Student: The target is immunity protein 22 of a polymorphic toxin system: MTNTGIFTQSAASVLQDVEEFYFGGALPWYHGSKLTEDGLHVSITLDDPESDDESKTKDYELSAAQIKEAFRKAKQKGYHLCCSAAIESEQLGFGCVQDLDIILQTACYGELVFG

The starting nanobody, numbered sequentially along its chain, is: QVQLVESGGGLVQPGGSLRLSCAASGFSISSYFMTWVRQAPGKGPEWIAVIRKTYVTYRTDSTKGRFTISRDNAKNTLYLQMTSLKPEDTALYYCAKAKFREGSFLIEYRGPGTQVTVSS

Co-folded model of the target and the binder:
Amino acid sequence: MTNTGIFTQSAASVLQDVEEFYFGGALPWYHGSKLTEDGLHVSITLDDPESDDESKTKDYELSAAQIKEAFRKAKQKGYHLCCSAAIESEQLGFGCVQDLDIILQTACYGELVFG
Amino acid sequence: QVQLVESGGGLVQPGGSLRLSCAASGFSISSYFMTWVRQAPGKGPEWIAVIRKTYVTYRTDSTKGRFTISRDNAKNTLYLQMTSLKPEDTALYYCAKAKFREGSFLIEYRGPGTQVTVSS
């Protein structure tokens, strides 16, 4: 047994869960992710809510620690994480599209902006 | 000159419906975050929903599923459709042009508001 929830999940495994997650085109503000060359971060491309140009995107570089803290923060804010029990008991990748979206927006924007 | 003018408020019985309108002038609402916020006596402001492009985020749980934000860009008008109204929905409702900066939404311009009173 190596994974018993997101808070015991290795950094590499957390980042892989984000990078490999299939959103299916359901989130128009999400434009992709990739692991950084150092393997310590995932780069997330989202719409830029601070730009007055609504077509602008921004790259957000996240560590596994930032993603874990975003999950904690999203719960504290009362956001609806439909599969949070599976994330807590298994791993981040057991979340649904809505869960991953909420976690990534929380990590990148500080709160749920689009949705 | 930027101006936002709300209308459509009034007295309504519990379970009733109202449609609020917010006519904007001096700017085009189509490219900006627009929002409806309500303020009840003795409570802090509640952001009901934020809209930009076709993206809508409902921010107050007690109104989700009952209130719908929308807009008509050709008329430069923002709407809030309210259904299944409850006495706790009694408040001053105002529309606003918002910005997102440093992890939070800020009101840039707001209207004077329209009163909604839900009472039997």

Tutor: All the structures and binding effects we discuss come from prediction rather than measurement.

Student: Judge the nanobody variant F33→G + R52→K + Y55→F: does predicted binding drop?

Tutor: Yes, it drops sharply. In the starting binder, F33 rests against target P49, V113 and F114, R52 hydrogen-bonds to the backbone of target P49 and S51, and Y55 lies against target P28, W29 and F114. The variant has no reliable pose. Losing the F33 ring or arginine's branched hydrogen-bonding tip could matter, but the changes aren't separated.

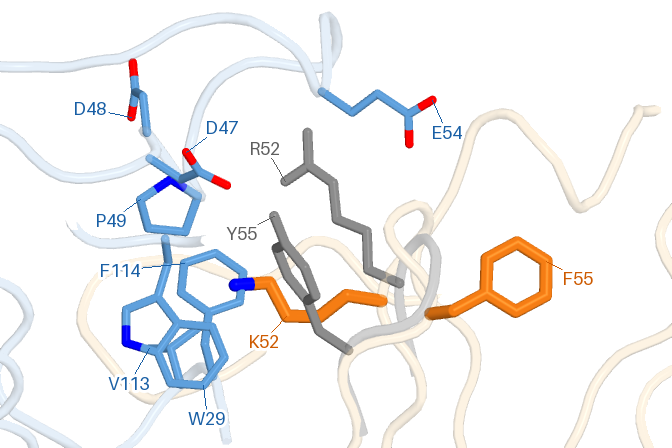
R52→K and Y55→F are overlaid on the earlier pose near target W29, P49 and F114, with old side chains gray, new ones orange and target residues blue. These views use one predicted model apiece and draw its polar contacts as dashes; a bond that most other predictions lack is treated as absent in the text.

Student: Indicate whether S31→D + R52→S + G103→P raises, lowers or preserves predicted binding.

Tutor: It lowers it greatly, leaving no dependable pose. Serine is probably too short for R52's backbone bonds, and binder D31 would put negative charge near target D52 and E54.

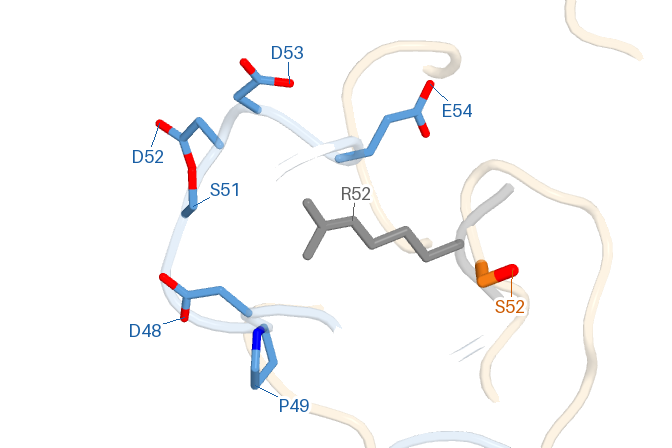
R52→S is overlaid on the earlier pose beside target P49, S51 and E54.

Student: Tell me whether F33→V + F100→Y gains or loses affinity.

Tutor: It is predicted to lose a great deal. Binder F100 contacts target P49, Y109, E111 and V113, sharing the proline and valine with F33. Shrinking one side chain and adding a hydroxyl to the other may spoil that nonpolar fit, though the variant can't be placed confidently.

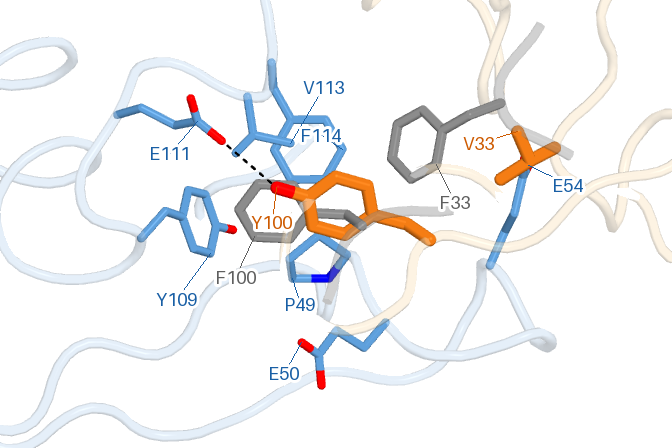
F100→Y and F33→V appear with target P49, Y109, V113 and F114.

Student: Would you expect R59→G + F100→M to destabilise the complex?

Tutor: Yes, it is likely much less stable, and no convincing pose emerges. Glycine cannot replace binder R59's salt bridge to target E111 or its reach to the L112 backbone, while methionine lacks F100's flat ring. Either loss could contribute.

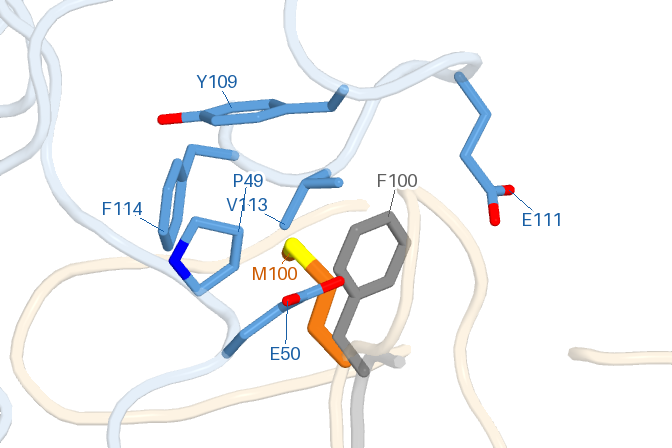
F100→M is overlaid on the earlier pose among target P49, Y109, E111 and V113.

Student: Judge S30→Y + F33→Y + R52→S: does predicted binding drop?

Tutor: Yes, steeply. Binder S30 only grazes target E54, whereas F33 and R52 both engage the loop around target P49. That makes those two likelier causes, but there is no trustworthy pose to inspect.

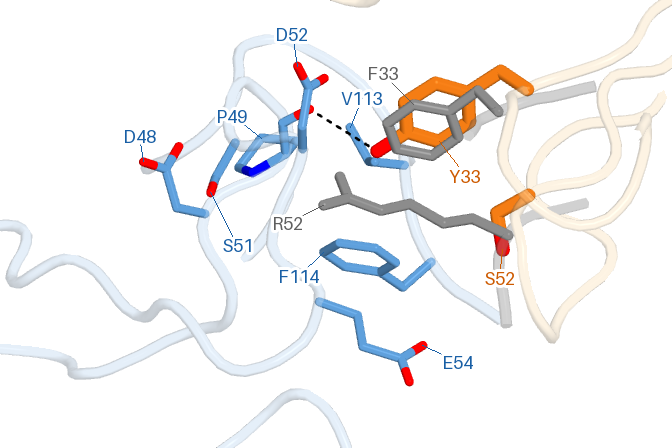
F33→Y and R52→S appear near target P49, S51, V113 and F114.

Student: Does S31→N + R52→Y + Y55→W raise, lower or preserve predicted binding?

Tutor: It lowers it severely, with no settled pose. Tyrosine removes binder R52's charge beside an acidic loop, and tryptophan may crowd target P28 and W29. The starting design remains the current lead.

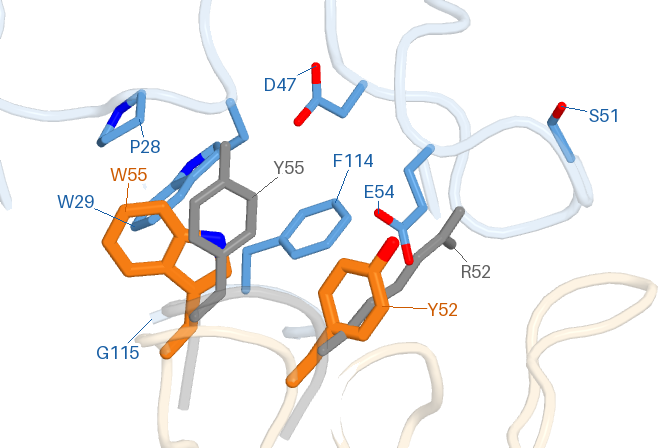
Y55→W and R52→Y appear with target P28, W29, S51 and E54.

Student: Does V56→P + S104→R gain or lose affinity?

Tutor: Neither; predicted affinity is about unchanged, so the current lead stays. Before and after, binder position 56 just brushes target G115, and 104 brushes E111, with no new salt bridge. Binder R52 merely switches a backbone bond from target P49 to D48.

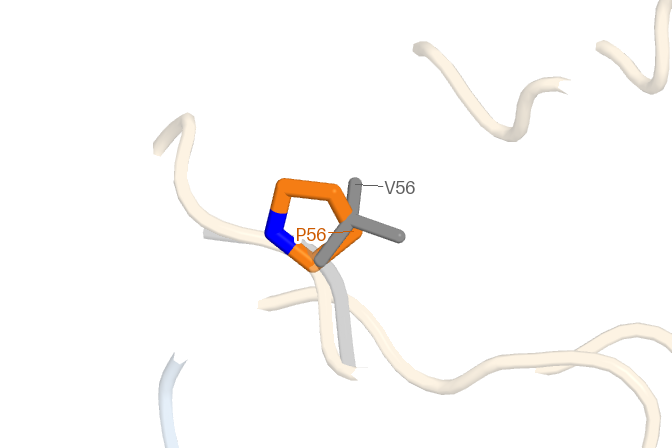
V56→P is shown with no target residue near enough to draw.

Student: Would you expect F33→M + R59→K to destabilise the complex?

Tutor: Yes, the prediction is far worse, with no reliable placement. Lysine keeps the charge that pairs with target E111, while methionine gives up the ring against target P49, V113 and F114. I suspect the ring more, though this round doesn't isolate it.

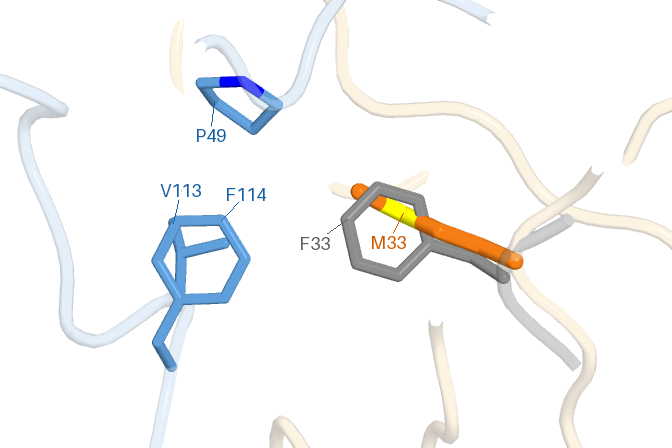
F33→M appears beside target P49, V113 and F114.

Student: Judge Y58→P + G103→R: does predicted binding drop?

Tutor: No, it climbs, and this becomes the current lead. Binder G103 hardly meets the target, but R103 lies against target Y109 and hydrogen-bonds to the C108 backbone. Those contacts may outweigh its closeness to the target's positive K73. Binder P58 gains a faint contact with target G115 and may also help by stiffening its own backbone.

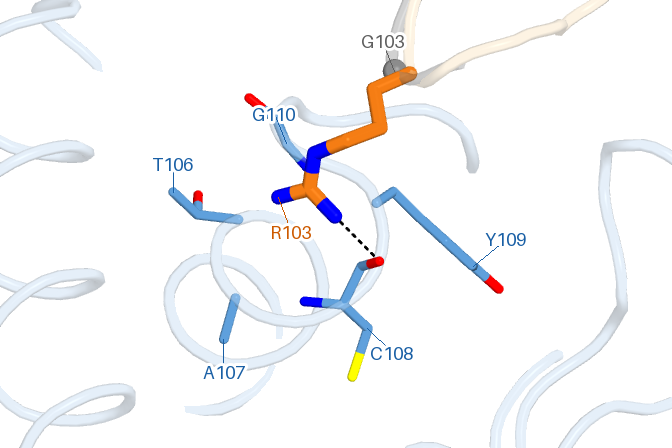
G103→R appears alongside target T106 through G110.

Student: Indicate whether S31→G + V56→P raises, lowers or preserves predicted binding.

Tutor: It roughly preserves it, and neither change is kept in this round. Binder position 31 loses a glancing contact with target D52 but keeps one with E54, and binder 56 still skims target G115. Both seem peripheral.

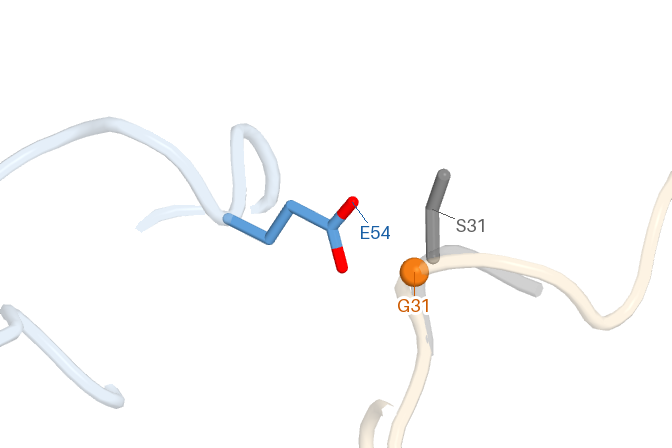
S31→G appears near target E54.

Student: Tell me whether K53→N + K99→H + R103→Y gains or loses affinity.

Tutor: It loses predicted affinity. In the current lead, K53 forms a salt bridge with target D47 and a hydrogen bond to the E54 backbone; asparagine makes neither. Binder Y103 still rests on target Y109 but lacks the C108 bond, and binder R101 loses a salt bridge to target D52. Position 99 has no steady contact either way, so the lost polar links are the likelier explanation.

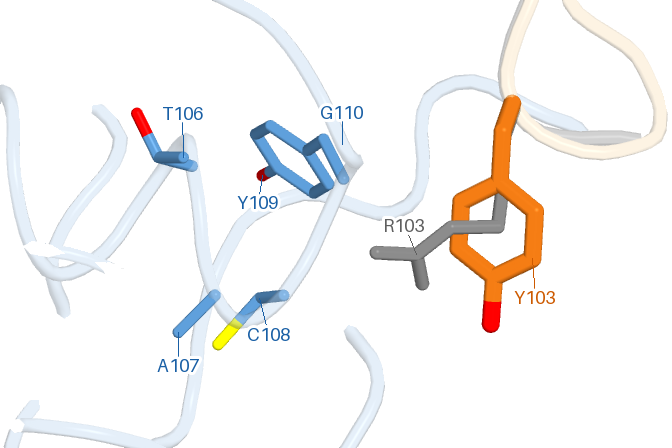
R103→Y appears beside target C108, Y109 and G110.

Student: Would you expect R59→K + R101→K to destabilise the complex?

Tutor: No, it is likely stabilised, and both changes enter the current lead. Binder K59 keeps the links to target E111 and L112, which strengthens the earlier suspicion of F33→M. Yet K101 gives up the bonds to target E50 and D52. Binder F105 gains contact with target E111, while binder Y55 leaves target F114. These contacts don't readily explain the improvement.

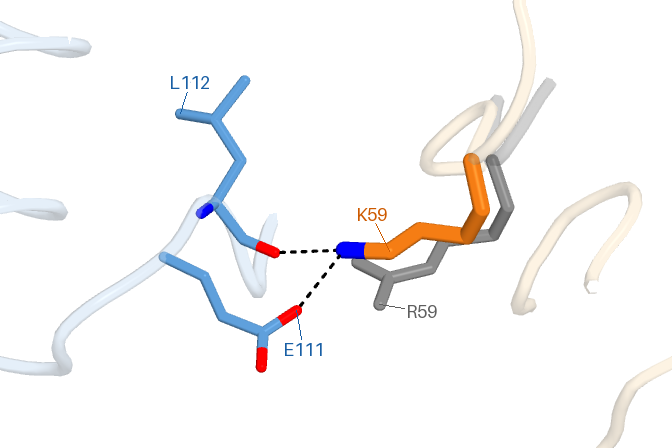
R59→K appears with target E111 and L112.

Student: Judge S31→G + T54→D + V56→P: does predicted binding drop?

Tutor: No, it climbs, and all three join the current lead. Binder G31 and P56 remain marginal, and position 54 has no steady contact before or after. Nearby, binder T57 shifts its packing from target G115 to F114. T54→D is tempting to credit because the other two were neutral together, but that was on an earlier lead, and the mechanism is unclear.

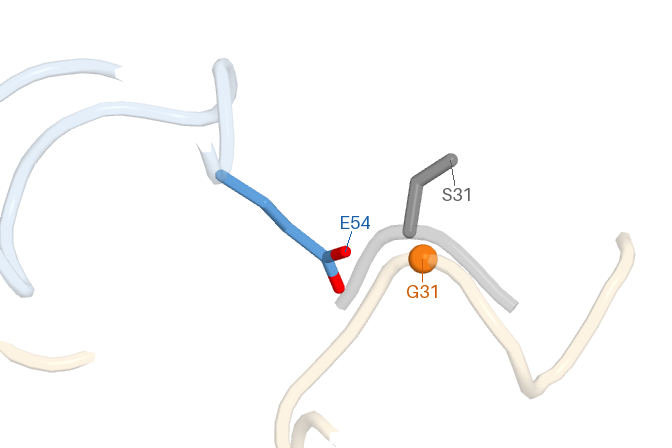
S31→G is shown beside target E54.

Student: Does K53→Y + T57→L raise, lower or preserve predicted binding?

Tutor: It lowers it greatly. Binder Y53 contacts target D47, E54 and F114, but trades the D47 salt bridge for a hydrogen bond. Binder L57 still lies along the target's tail, yet loses threonine's hydrogen bonds to the V113 and G115 backbone. Added bulk apparently cannot replace those polar interactions.

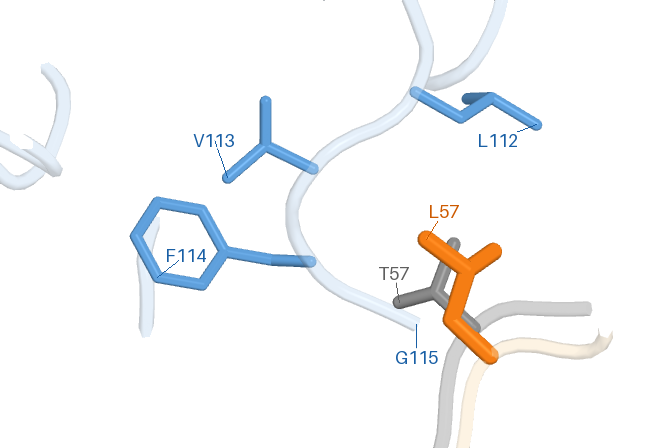
T57→L appears along target L112 through G115.

Student: Does K53→R + R103→G gain or lose affinity?

Tutor: It is predicted to lose heavily. Binder R53 keeps the salt bridge to target D47 but loses the E54 backbone bond, so charge alone may be insufficient. G103 gives up the bond to target C108 and most contact with Y109. A new bond from binder R52 to the target D48 backbone doesn't appear to compensate.

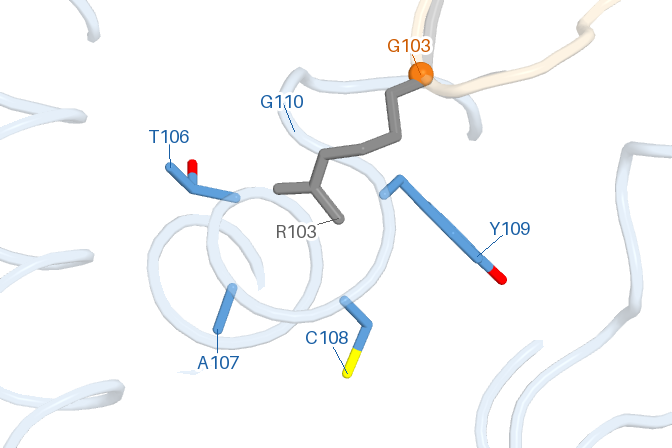
R103→G appears near target T106, C108 and Y109.

Student: Would you expect R52→H + K59→L to destabilise the complex?

Tutor: Yes, it is likely destabilised a great deal. In the current lead, R52 pairs with target E54 and bonds to the S51 backbone, while K59 does likewise with target E111 and L112. Histidine and leucine manage only faint contact, plausibly because they lack the reach and positive charge.

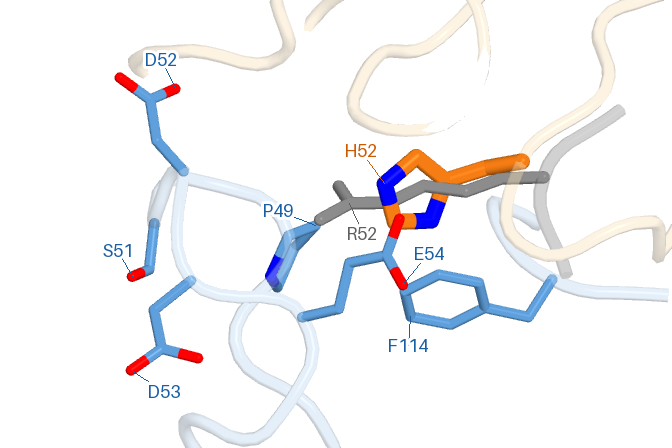
R52→H appears with target S51, E54 and F114.

Student: Judge K101→R + R103→G: does predicted binding drop?

Tutor: Yes, it drops. Binder R101 recovers its backbone bond to target E50 and salt bridge to D52, while G103 loses the hold on target C108 and Y109. This suggests that arginine is worth more at 103 than at 101.

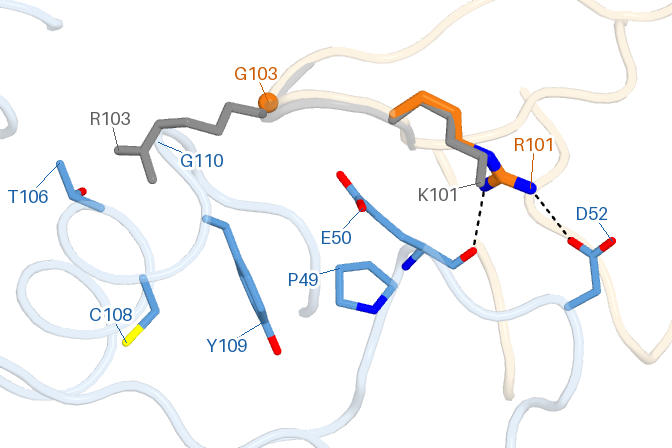
R103→G and K101→R appear with target E50, D52, C108 and Y109.

Student: Indicate whether S30→R + F100→M raises, lowers or preserves predicted binding.

Tutor: It lowers it. Binder R30 only grazes target E54. M100 keeps target P49, E111 and V113 but exchanges Y109 for E50. Its neighbours shift too: binder R103 loses its bond to target C108 while gaining one to E50, and binder F105 leaves target V113. The F100 ring may help organise this binder loop.

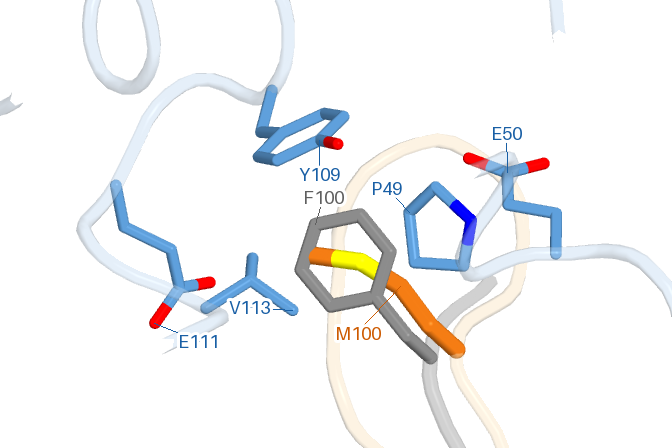
F100→M appears among target P49, E50, Y109 and V113.

Student: Tell me whether R52→K + F100→K + F105→S gains or loses affinity.

Tutor: Predicted affinity falls sharply, and no credible pose remains. Binder F100 and F105 both cover target V113, so a charge and a small polar group probably suit that surface poorly. Lysine may also fail to reproduce R52's bonds.

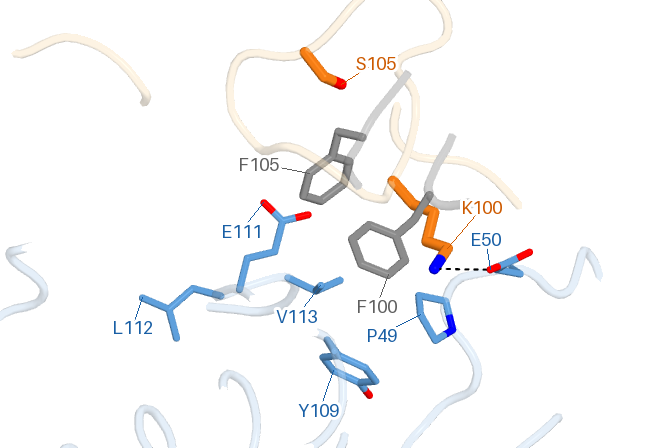
F100→K and F105→S appear with target P49, Y109, E111 and V113.

Student: Which design is best overall?

Tutor: The one carrying S31→G + T54→D + V56→P + Y58→P + R59→K + R101→K + G103→R. It is predicted to bind far better than the start, with moderate confidence in its modelled interface. Its sequence is: QVQLVESGGGLVQPGGSLRLSCAASGFSISGYFMTWVRQAPGKGPEWIAVIRKDYPTPKTDSTKGRFTISRDNAKNTLYLQMTSLKPEDTALYYCAKAKFKERSFLIEYRGPGTQVTVSS

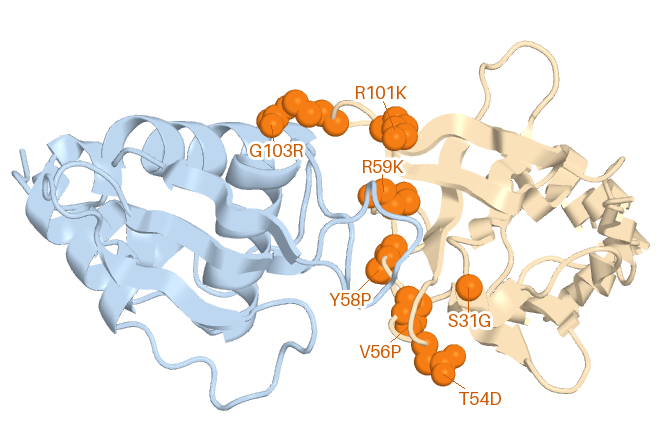
The whole final complex shows the target in pale blue and the binder in pale orange, with side chains that differ from the start as orange spheres.

Student: What does this target want from a binder?

Tutor: The predictions favor phenylalanines at binder 33, 100 and 105 over the patch around target P49 and V113, with binder Y55 against target P28 and W29. Around these, they favor long, positive side chains that pair with an acid and also bond to backbone: binder R52 with target E54 and S51, K53 with target D47 and E54, and lysine or arginine at 59 with target E111 and L112. Binder T57 supplies hydrogen bonds to the target's tail, and R103 reaches target C108 and Y109.

Binder positions 31, 56 and 104 appear more tolerant. Since the changes come in groups, these individual preferences are inferences. Overall, the predictions favor keeping the central rings unaltered and avoiding replacements that sacrifice the backbone bonds at 52, 53, 57, 59 or 103, even when they preserve charge or add bulk.